Designing a nanobody against a polymerase nucleotidyl transferase domain

The target was a polymerase nucleotidyl transferase domain-containing protein from the Microgenomates group.

Target sequence: MTKATLEKEIQSITSQIVKKYKPTKVILFGSAARGEFDPEKSDLDFFVVKNDKRKKFKRMQTLYQLVQKNLPADFIVYTPKEVAERSKLGDPFILSILREGKILYGR

Starting nanobody, numbered sequentially along the chain: QVQLQESGGGLVQAGGSLRLSCAASGRTSDIPTMGWFRQAPGKEREFVAAISRPFGTTKYVDSVKGRFTISRDNSKNTVYLEMNSLKPEDTAVYYCGAGLIYTFDGSDPDDYDYWGQGTQVTVSS

Computed backbone of the complex, before any changes:
Amino acid sequence: MTKATLEKEIQSITSQIVKKYKPTKVILFGSAARGEFDPEKSDLDFFVVKNDKRKKFKRMQTLYQLVQKNLPADFIVYTPKEVAERSKLGDPFILSILREGKILYGR
Amino acid sequence: QVQLQESGGGLVQAGGSLRLSCAASGRTSDIPTMGWFRQAPGKEREFVAAISRPFGTTKYVDSVKGRFTISRDNSKNTVYLEMNSLKPEDTAVYYCGAGLIYTFDGSDPDDYDYWGQGTQVTVSS
């Protein structure tokens, strides 16, 4: 798989999330963000911020249903409040995404 | 809101060099795509170069490849266009653009959400 093909898929998924779900931020993290992506071993990982008051499982399910994709992808959705709370608590998972993730959309 | 201000334009003789700067203010650390476009009198706005921050991917229109270099300094919230071996056909108003949704290509002006006011580049023969 070429770099251009991977980046085109990331753009497509990001555009669909933004247009259909309307979040405030989309961040790529995990192996793809580190330049280590292998589609046979891992999924594309998208961290999405939206003030969606449903339980996290429902938010993820919505994105799985909305997004058409050619590569395996996972979605994690936090509200702005949840991001702030976990950051203040020093949650290493959230901090690594905010520090090392690649911002694809938003603030 | 993002505000873009171009600078560095001017009059230069053919074969000369110029460095354009585009300073972004406001919410600048979250801008995944920035690019340069140009418009000569009586012509449509033309893509020149783009840089995608997340992966550092650059793209150029064929007529400037090897002569122009786009770069970005995130610590200064600034994108640059180094223009070497300038030709009279490079004469145009140069516009900086910023796109809030990541694009791998950057050549489509419809993917840009904010534009600067432009800076004039004039290359005399």

All structures and binding outcomes here were computed, and none was checked by experiment.

1. The first variant changed the binder with R27Q in CDR1 and I101L in CDR3. R27 had hydrogen-bonded to the backbone of target G106 and lain against the like-charged target R107, while I101 had packed on target V18 and Y105. Predicted affinity fell far below that of the starting design, which remained the parent. The variant could not be placed reliably on the target, and neither change could be blamed individually.

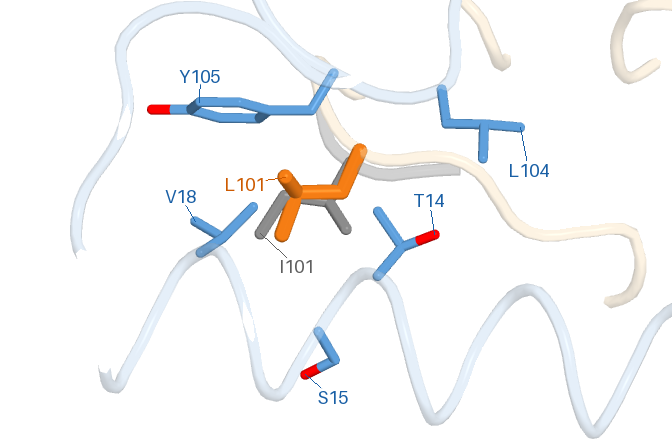
I101L, laid onto the parent's pose near target T14, S15, V18 and Y105, with the old side chain gray, the new one orange and target residues blue. These views use one predicted model apiece and draw its polar contacts as dashes; the discussion ignores those that don't recur across predictions.

2. S29M in CDR1 was paired with P54Y in CDR2. S29 had no steady partner, whereas P54 had rested on K102 and L104 in a target strand. The complex was predicted to form less readily than the parent's, and its geometry was uncertain. Tyrosine may have been too bulky for the proline's place, although the methionine could also have contributed.

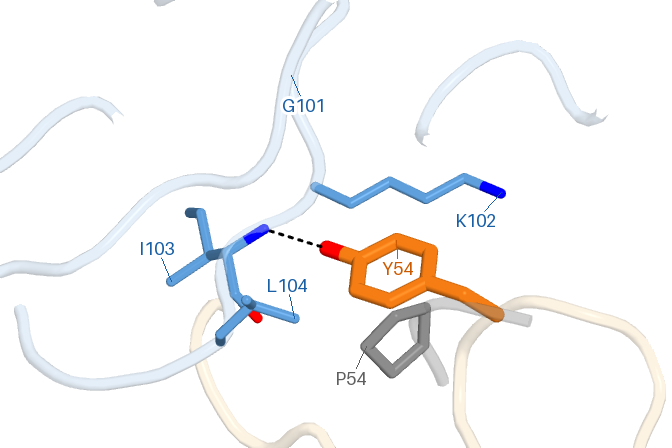
P54Y beside target K102, I103 and L104.

3. P32A in CDR1 was combined with I101L. P32 had only grazed target I103 and L104, and I101 had touched target V18 and Y105. This variant was dropped, with far weaker predicted binding and no dependable pose. Alanine might have loosened a loop that proline had restrained, but the leucine's share could not be separated.

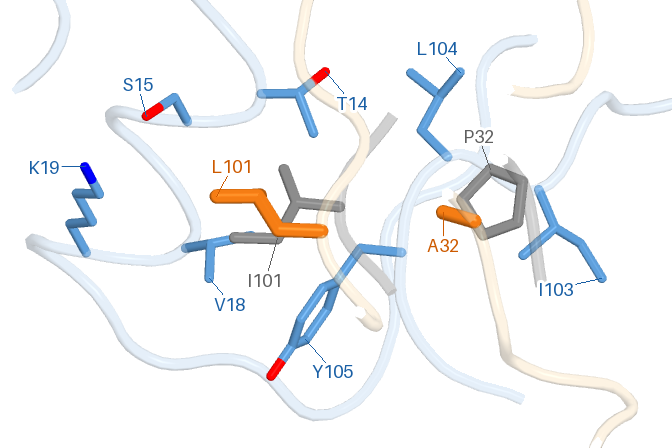
P32A and I101L near target V18, I103, L104 and Y105.

4. Y102I and F104Y both altered CDR3. Y102 had hydrogen-bonded to target E7, packed on target E7, I10, Q11 and L104, and paired its backbone with that of L104. F104 had lain on target E7 and K8, its backbone hydrogen-bonded to target Q11. Predicted affinity worsened sharply, and no clear binding mode emerged. Isoleucine plausibly failed to span helix and strand as the ring at 102 had, though that change was not tested alone.

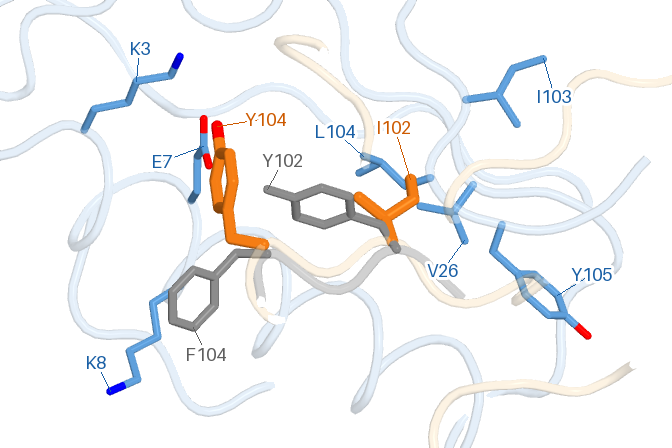
Y102I and F104Y, laid onto the parent's pose near target E7, K8 and L104.

5. I101S and Y102F changed neighboring CDR3 residues. I101 had covered target V18 and Y105, and the Y102 hydroxyl had reached target E7. The modelled complex formed far less readily, without a settled pose. A small, polar serine would cover a hydrophobic patch poorly, but the missing hydroxyl at 102 was also a possible cause.

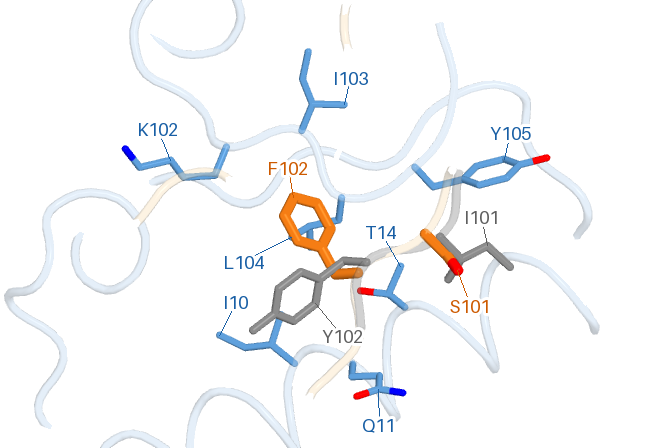
I101S and Y102F, laid onto the parent's pose near target I10, Q11, L104 and Y105.

6. F55Y in CDR2 accompanied Y102F. F55 had packed on target E7, I10 and L28, and Y102 had shared the first two of those partners. The variant was discarded, being predicted to bind much worse. Its placement was unresolved. A hydroxyl added at 55 may have been hard to bury near target I10 and L28, though the pairing left this unproven.

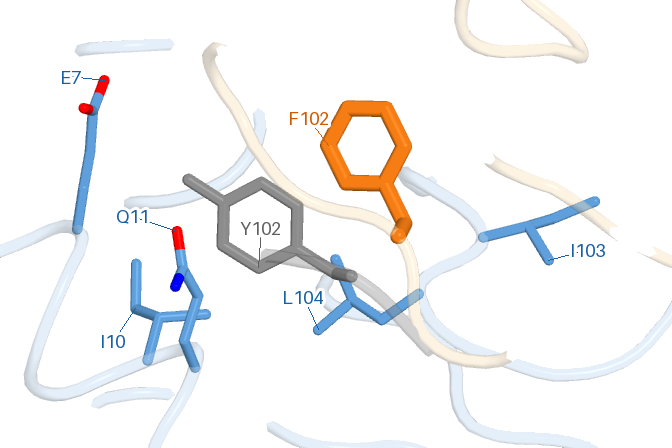
Y102F near target E7, I10, Q11 and L104.

7. R27S came with F104I. R27 had bonded to the backbone of target G106, and the F104 ring had lain along target E7 and K8. Predicted affinity declined, and the model gave no trustworthy contacts. A branched isoleucine might cover that helix surface less well than a flat ring, but the effect of shortening residue 27 was mixed in.

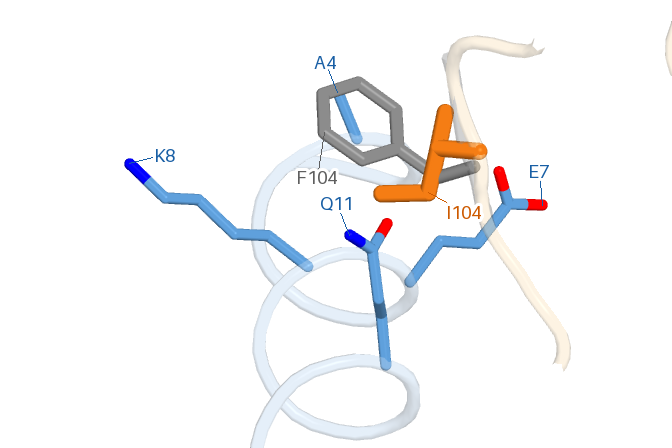
F104I beside target A4, E7, K8 and Q11.

8. D30E in CDR1 was joined by T57L in CDR2. D30 had touched target I103 and G106, and T57 had hydrogen-bonded to target E7. In the prediction, the complex formed less readily and its arrangement stayed in doubt. Leucine has no hydroxyl to offer a carboxylate, which suggested one cause, while the longer acid at 30 remained another.

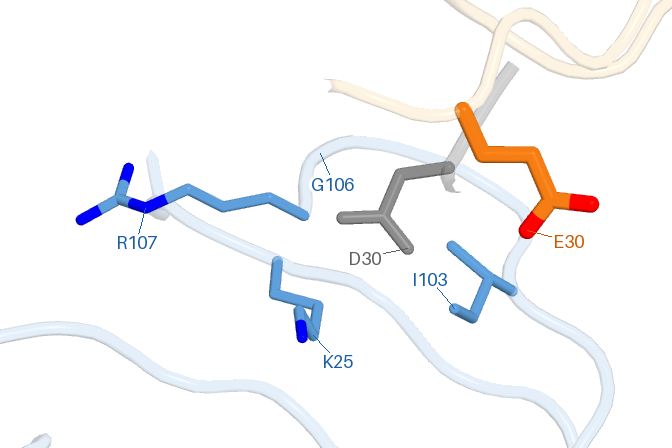
D30E near target K25, I103, G106 and R107.

9. F55Y was next combined with I101W, altering the residue that packed on target E7, I10 and L28 and the one that packed on target V18 and Y105. This variant was dropped for far poorer predicted binding. No reliable pose was found. Both side chains had grown, so crowding at either site was conceivable.

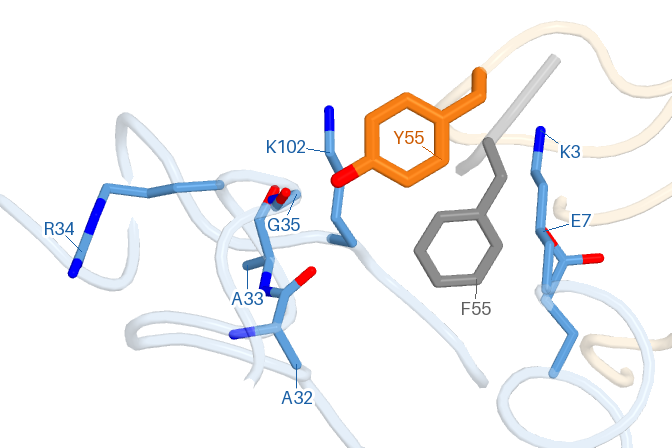
F55Y, laid onto the parent's pose near target K3, E7 and K102.

10. I101W was then made alone, replacing the isoleucine that lay against helix residue V18 and strand residue Y105 of the target. Predicted affinity worsened greatly, again with no convincing pose. The indole was probably too large for this space. Since this change sufficed for a large loss, the preceding variant said little about F55Y.

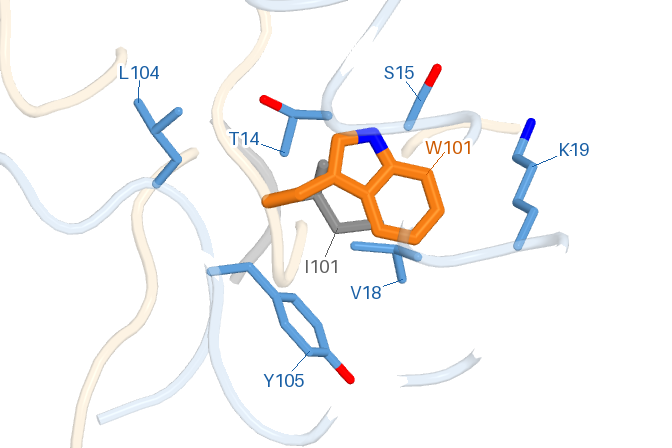
I101W among target T14, S15, V18 and Y105.

11. P32V, also alone, replaced the proline that brushed target I103 and L104. The complex was predicted to form less readily, and the binder's position was uncertain. So light a contact did not explain the loss, although an effect on the shape of CDR1 was possible.

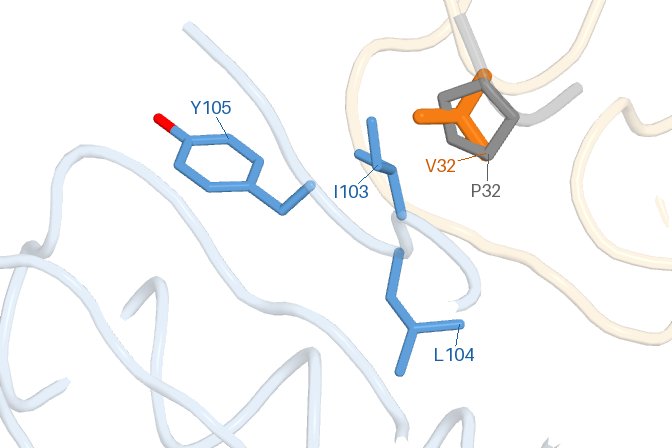
P32V beside target I103, L104 and Y105.

12. R27V and P32I removed the arginine that met target G106 and R107 and the proline at the edge of target I103 and L104. Predicted binding showed neither gain nor loss, and the parent was retained. V27 made no steady contact, while I32 packed properly on target I103 and L104. Binder D30 lost target I103, and binder F55 lost target I10. The longer isoleucine perhaps reached the strand better than valine could, with its packing offsetting these losses.

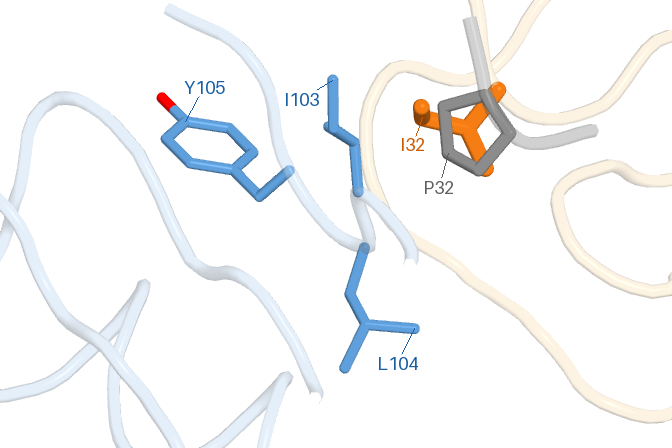
P32I beside target I103, L104 and Y105.

13. R27N was paired with Y102F, changing the residues whose side chains had hydrogen-bonded to the target at G106 and E7, respectively. Predicted affinity was maintained, and the parent stayed. N27 had no lasting partner. F102 lost the bond to E7 but kept the ring packing and the backbone pairing with target L104, and binder D111 gained a hydrogen bond to target Q11. The ring thus seemed more important than its hydroxyl, shifting suspicion in variants 5 and 6 toward I101S and F55Y.

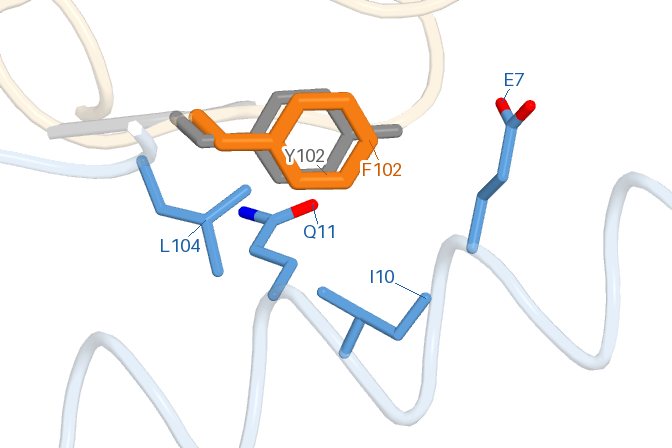
Y102F among target E7, I10, Q11 and L104.

14. T103D changed a CDR3 threonine that had packed on target Q11. The modelled complex formed much less readily, and no firm pose was obtained. Aspartate may have put a charge where it was costly to shed water, on a helix face that also carried the acidic target E7.

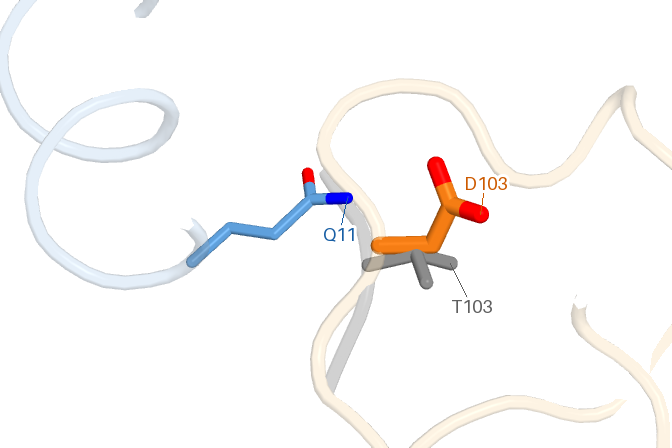
T103D, laid onto the parent's pose beside target Q11.

15. T33I in CDR1 was combined with D105E in CDR3. T33 had made no steady target contact, and D105 had just skimmed target Q11. This variant was a keeper, predicted to bind better, and it became the parent. I33 still had no target partner, and E105 only brushed target K8 and Q11. Binder R27 stopped packing on target R107, as did binder Y102 on target E7. These contacts did not account for the gain. Glutamate's longer reach toward K8, or support of the loops by isoleucine, might have helped.

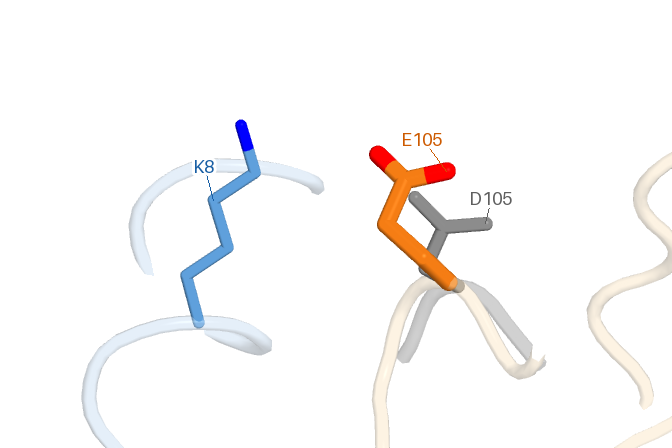
D105E near target K8.

16. I101L was made alone on this parent, where I101 still packed on target V18 and Y105. Predicted affinity improved greatly, and the variant became the new parent. L101 kept target Y105 and met target T14 and S15 in place of V18. Leucine branches farther from the backbone and may have fitted the helix better. The same change had appeared in variants 1 and 3, so either its partners there were harmful or its benefit depended on the background of T33I and D105E.

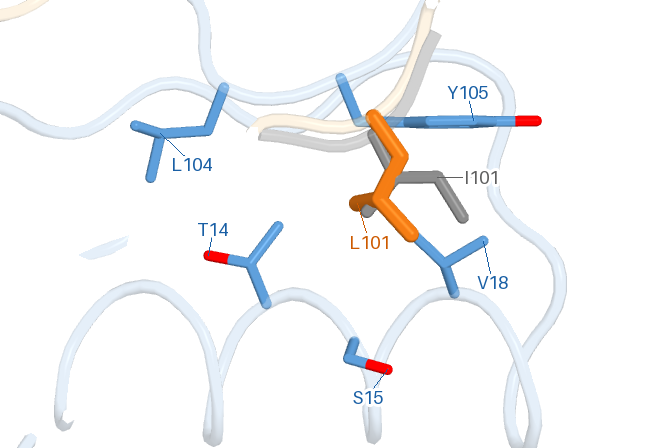
I101L among target T14, S15, V18 and Y105.

17. L101G removed the side chain that packed on target T14, S15 and Y105. The complex was predicted to form far less readily than the parent's, with no credible pose. Glycine presumably left the patch bare and made the loop more flexible. Together with the serine and tryptophan variants, this suggested a need for a medium-sized aliphatic residue.

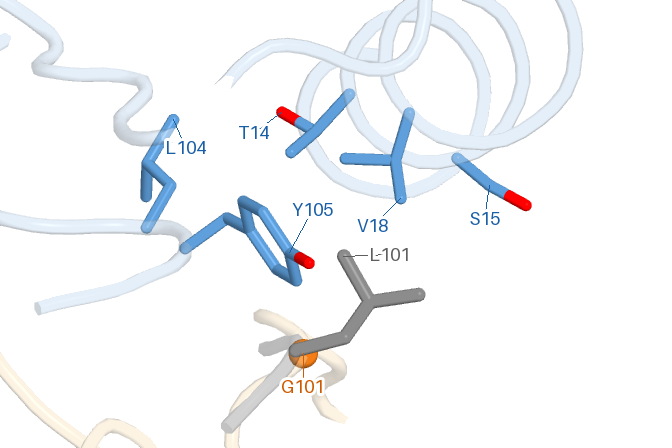
L101G, laid onto the parent's pose near target T14, S15, V18 and Y105.

18. S29Q and P32K both altered CDR1. S29 had no regular contact, and P32 by now packed on target L104. The variant was dropped, as its predicted binding was far worse. Yet Q29 touched target R107, and K32 lay along target I103, L104 and Y105 and hydrogen-bonded to the backbone of target G106. Binder E105 formed a salt bridge with target K8, and binder Y102 and T103 gained packing on the helix. However, binder F55 lost target E7 and I10, and binder D30 lost target I103. Burying lysine's charge or displacing F55 may have outweighed the added contacts.

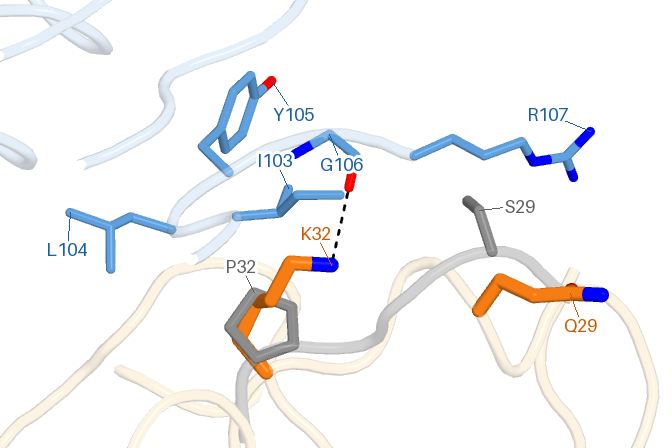
S29Q and P32K along target I103, L104, Y105, G106 and R107.

19. S29D in CDR1 was paired with F104Y in CDR3. S29 was still unengaged, while F104 packed on target A4, E7 and K8 and bonded through its backbone to target Q11. Predicted affinity improved greatly, and both changes were carried forward. D29 formed a salt bridge with target K25 and packed on target I103, which binder D30 released. Binder R27 regained its hydrogen bond to target G106, and Y104 kept the phenylalanine's contacts. The new charge pair was a plausible contributor, but neither change was isolated. The tolerance of tyrosine here also pointed to Y102I as the likelier problem in variant 4.

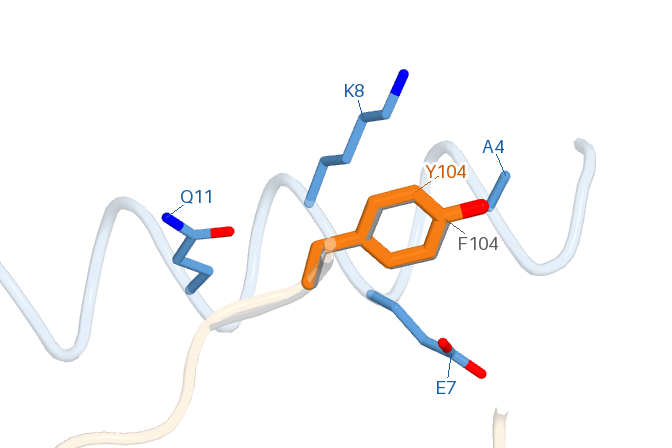
F104Y against target A4, E7, K8 and Q11.

Variant 19 was the best design overall. It carried S29D, T33I, I101L, F104Y and D105E, had a confidently modelled interface, and was predicted to bind far better than the starting nanobody.

Final sequence: QVQLQESGGGLVQAGGSLRLSCAASGRTDDIPIMGWFRQAPGKEREFVAAISRPFGTTKYVDSVKGRFTISRDNSKNTVYLEMNSLKPEDTAVYYCGAGLLYTYEGSDPDDYDYWGQGTQVTVSS

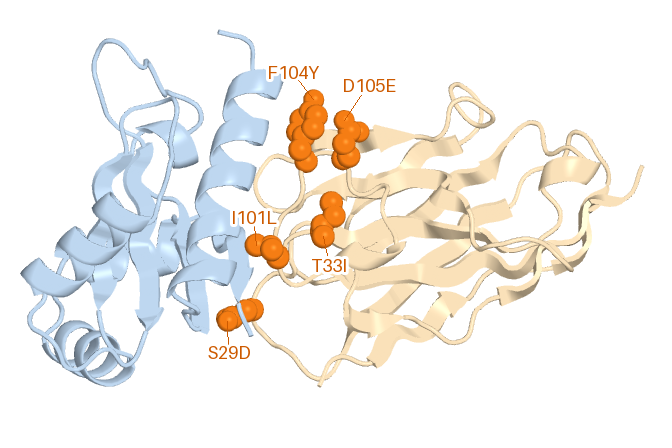
The final complex, with the target pale blue, the binder pale orange and the side chains that differ from the start shown as orange spheres.

The predictions favored a binder that covered both the target helix from A4 to V18 and the target strand from K102 to G106. CDR3 carried much of this interface. In the final model, binder L100 and Y102 paired their backbones with target G106 and L104, and L101 packed on target Y105 and, once more, V18. Position 101 gave the clearest preference, with leucine favored and both glycine and tryptophan strongly disfavored. Rings appeared to suit binder positions 102 and 104, and threonine was much preferred to aspartate at 103.

In CDR2, the predictions favored retaining P54 against the target strand, a nonpolar F55 against target I10 and L28, and a hydrogen-bond donor at 57 for target E7, though these positions were only changed in pairs. In CDR1, the best design had an acid at 29 facing target K25 and kept P32, while R27 appeared replaceable. Valine or lysine at 32 looked best avoided. I33 and E105 were favored together, for reasons the contacts left unclear.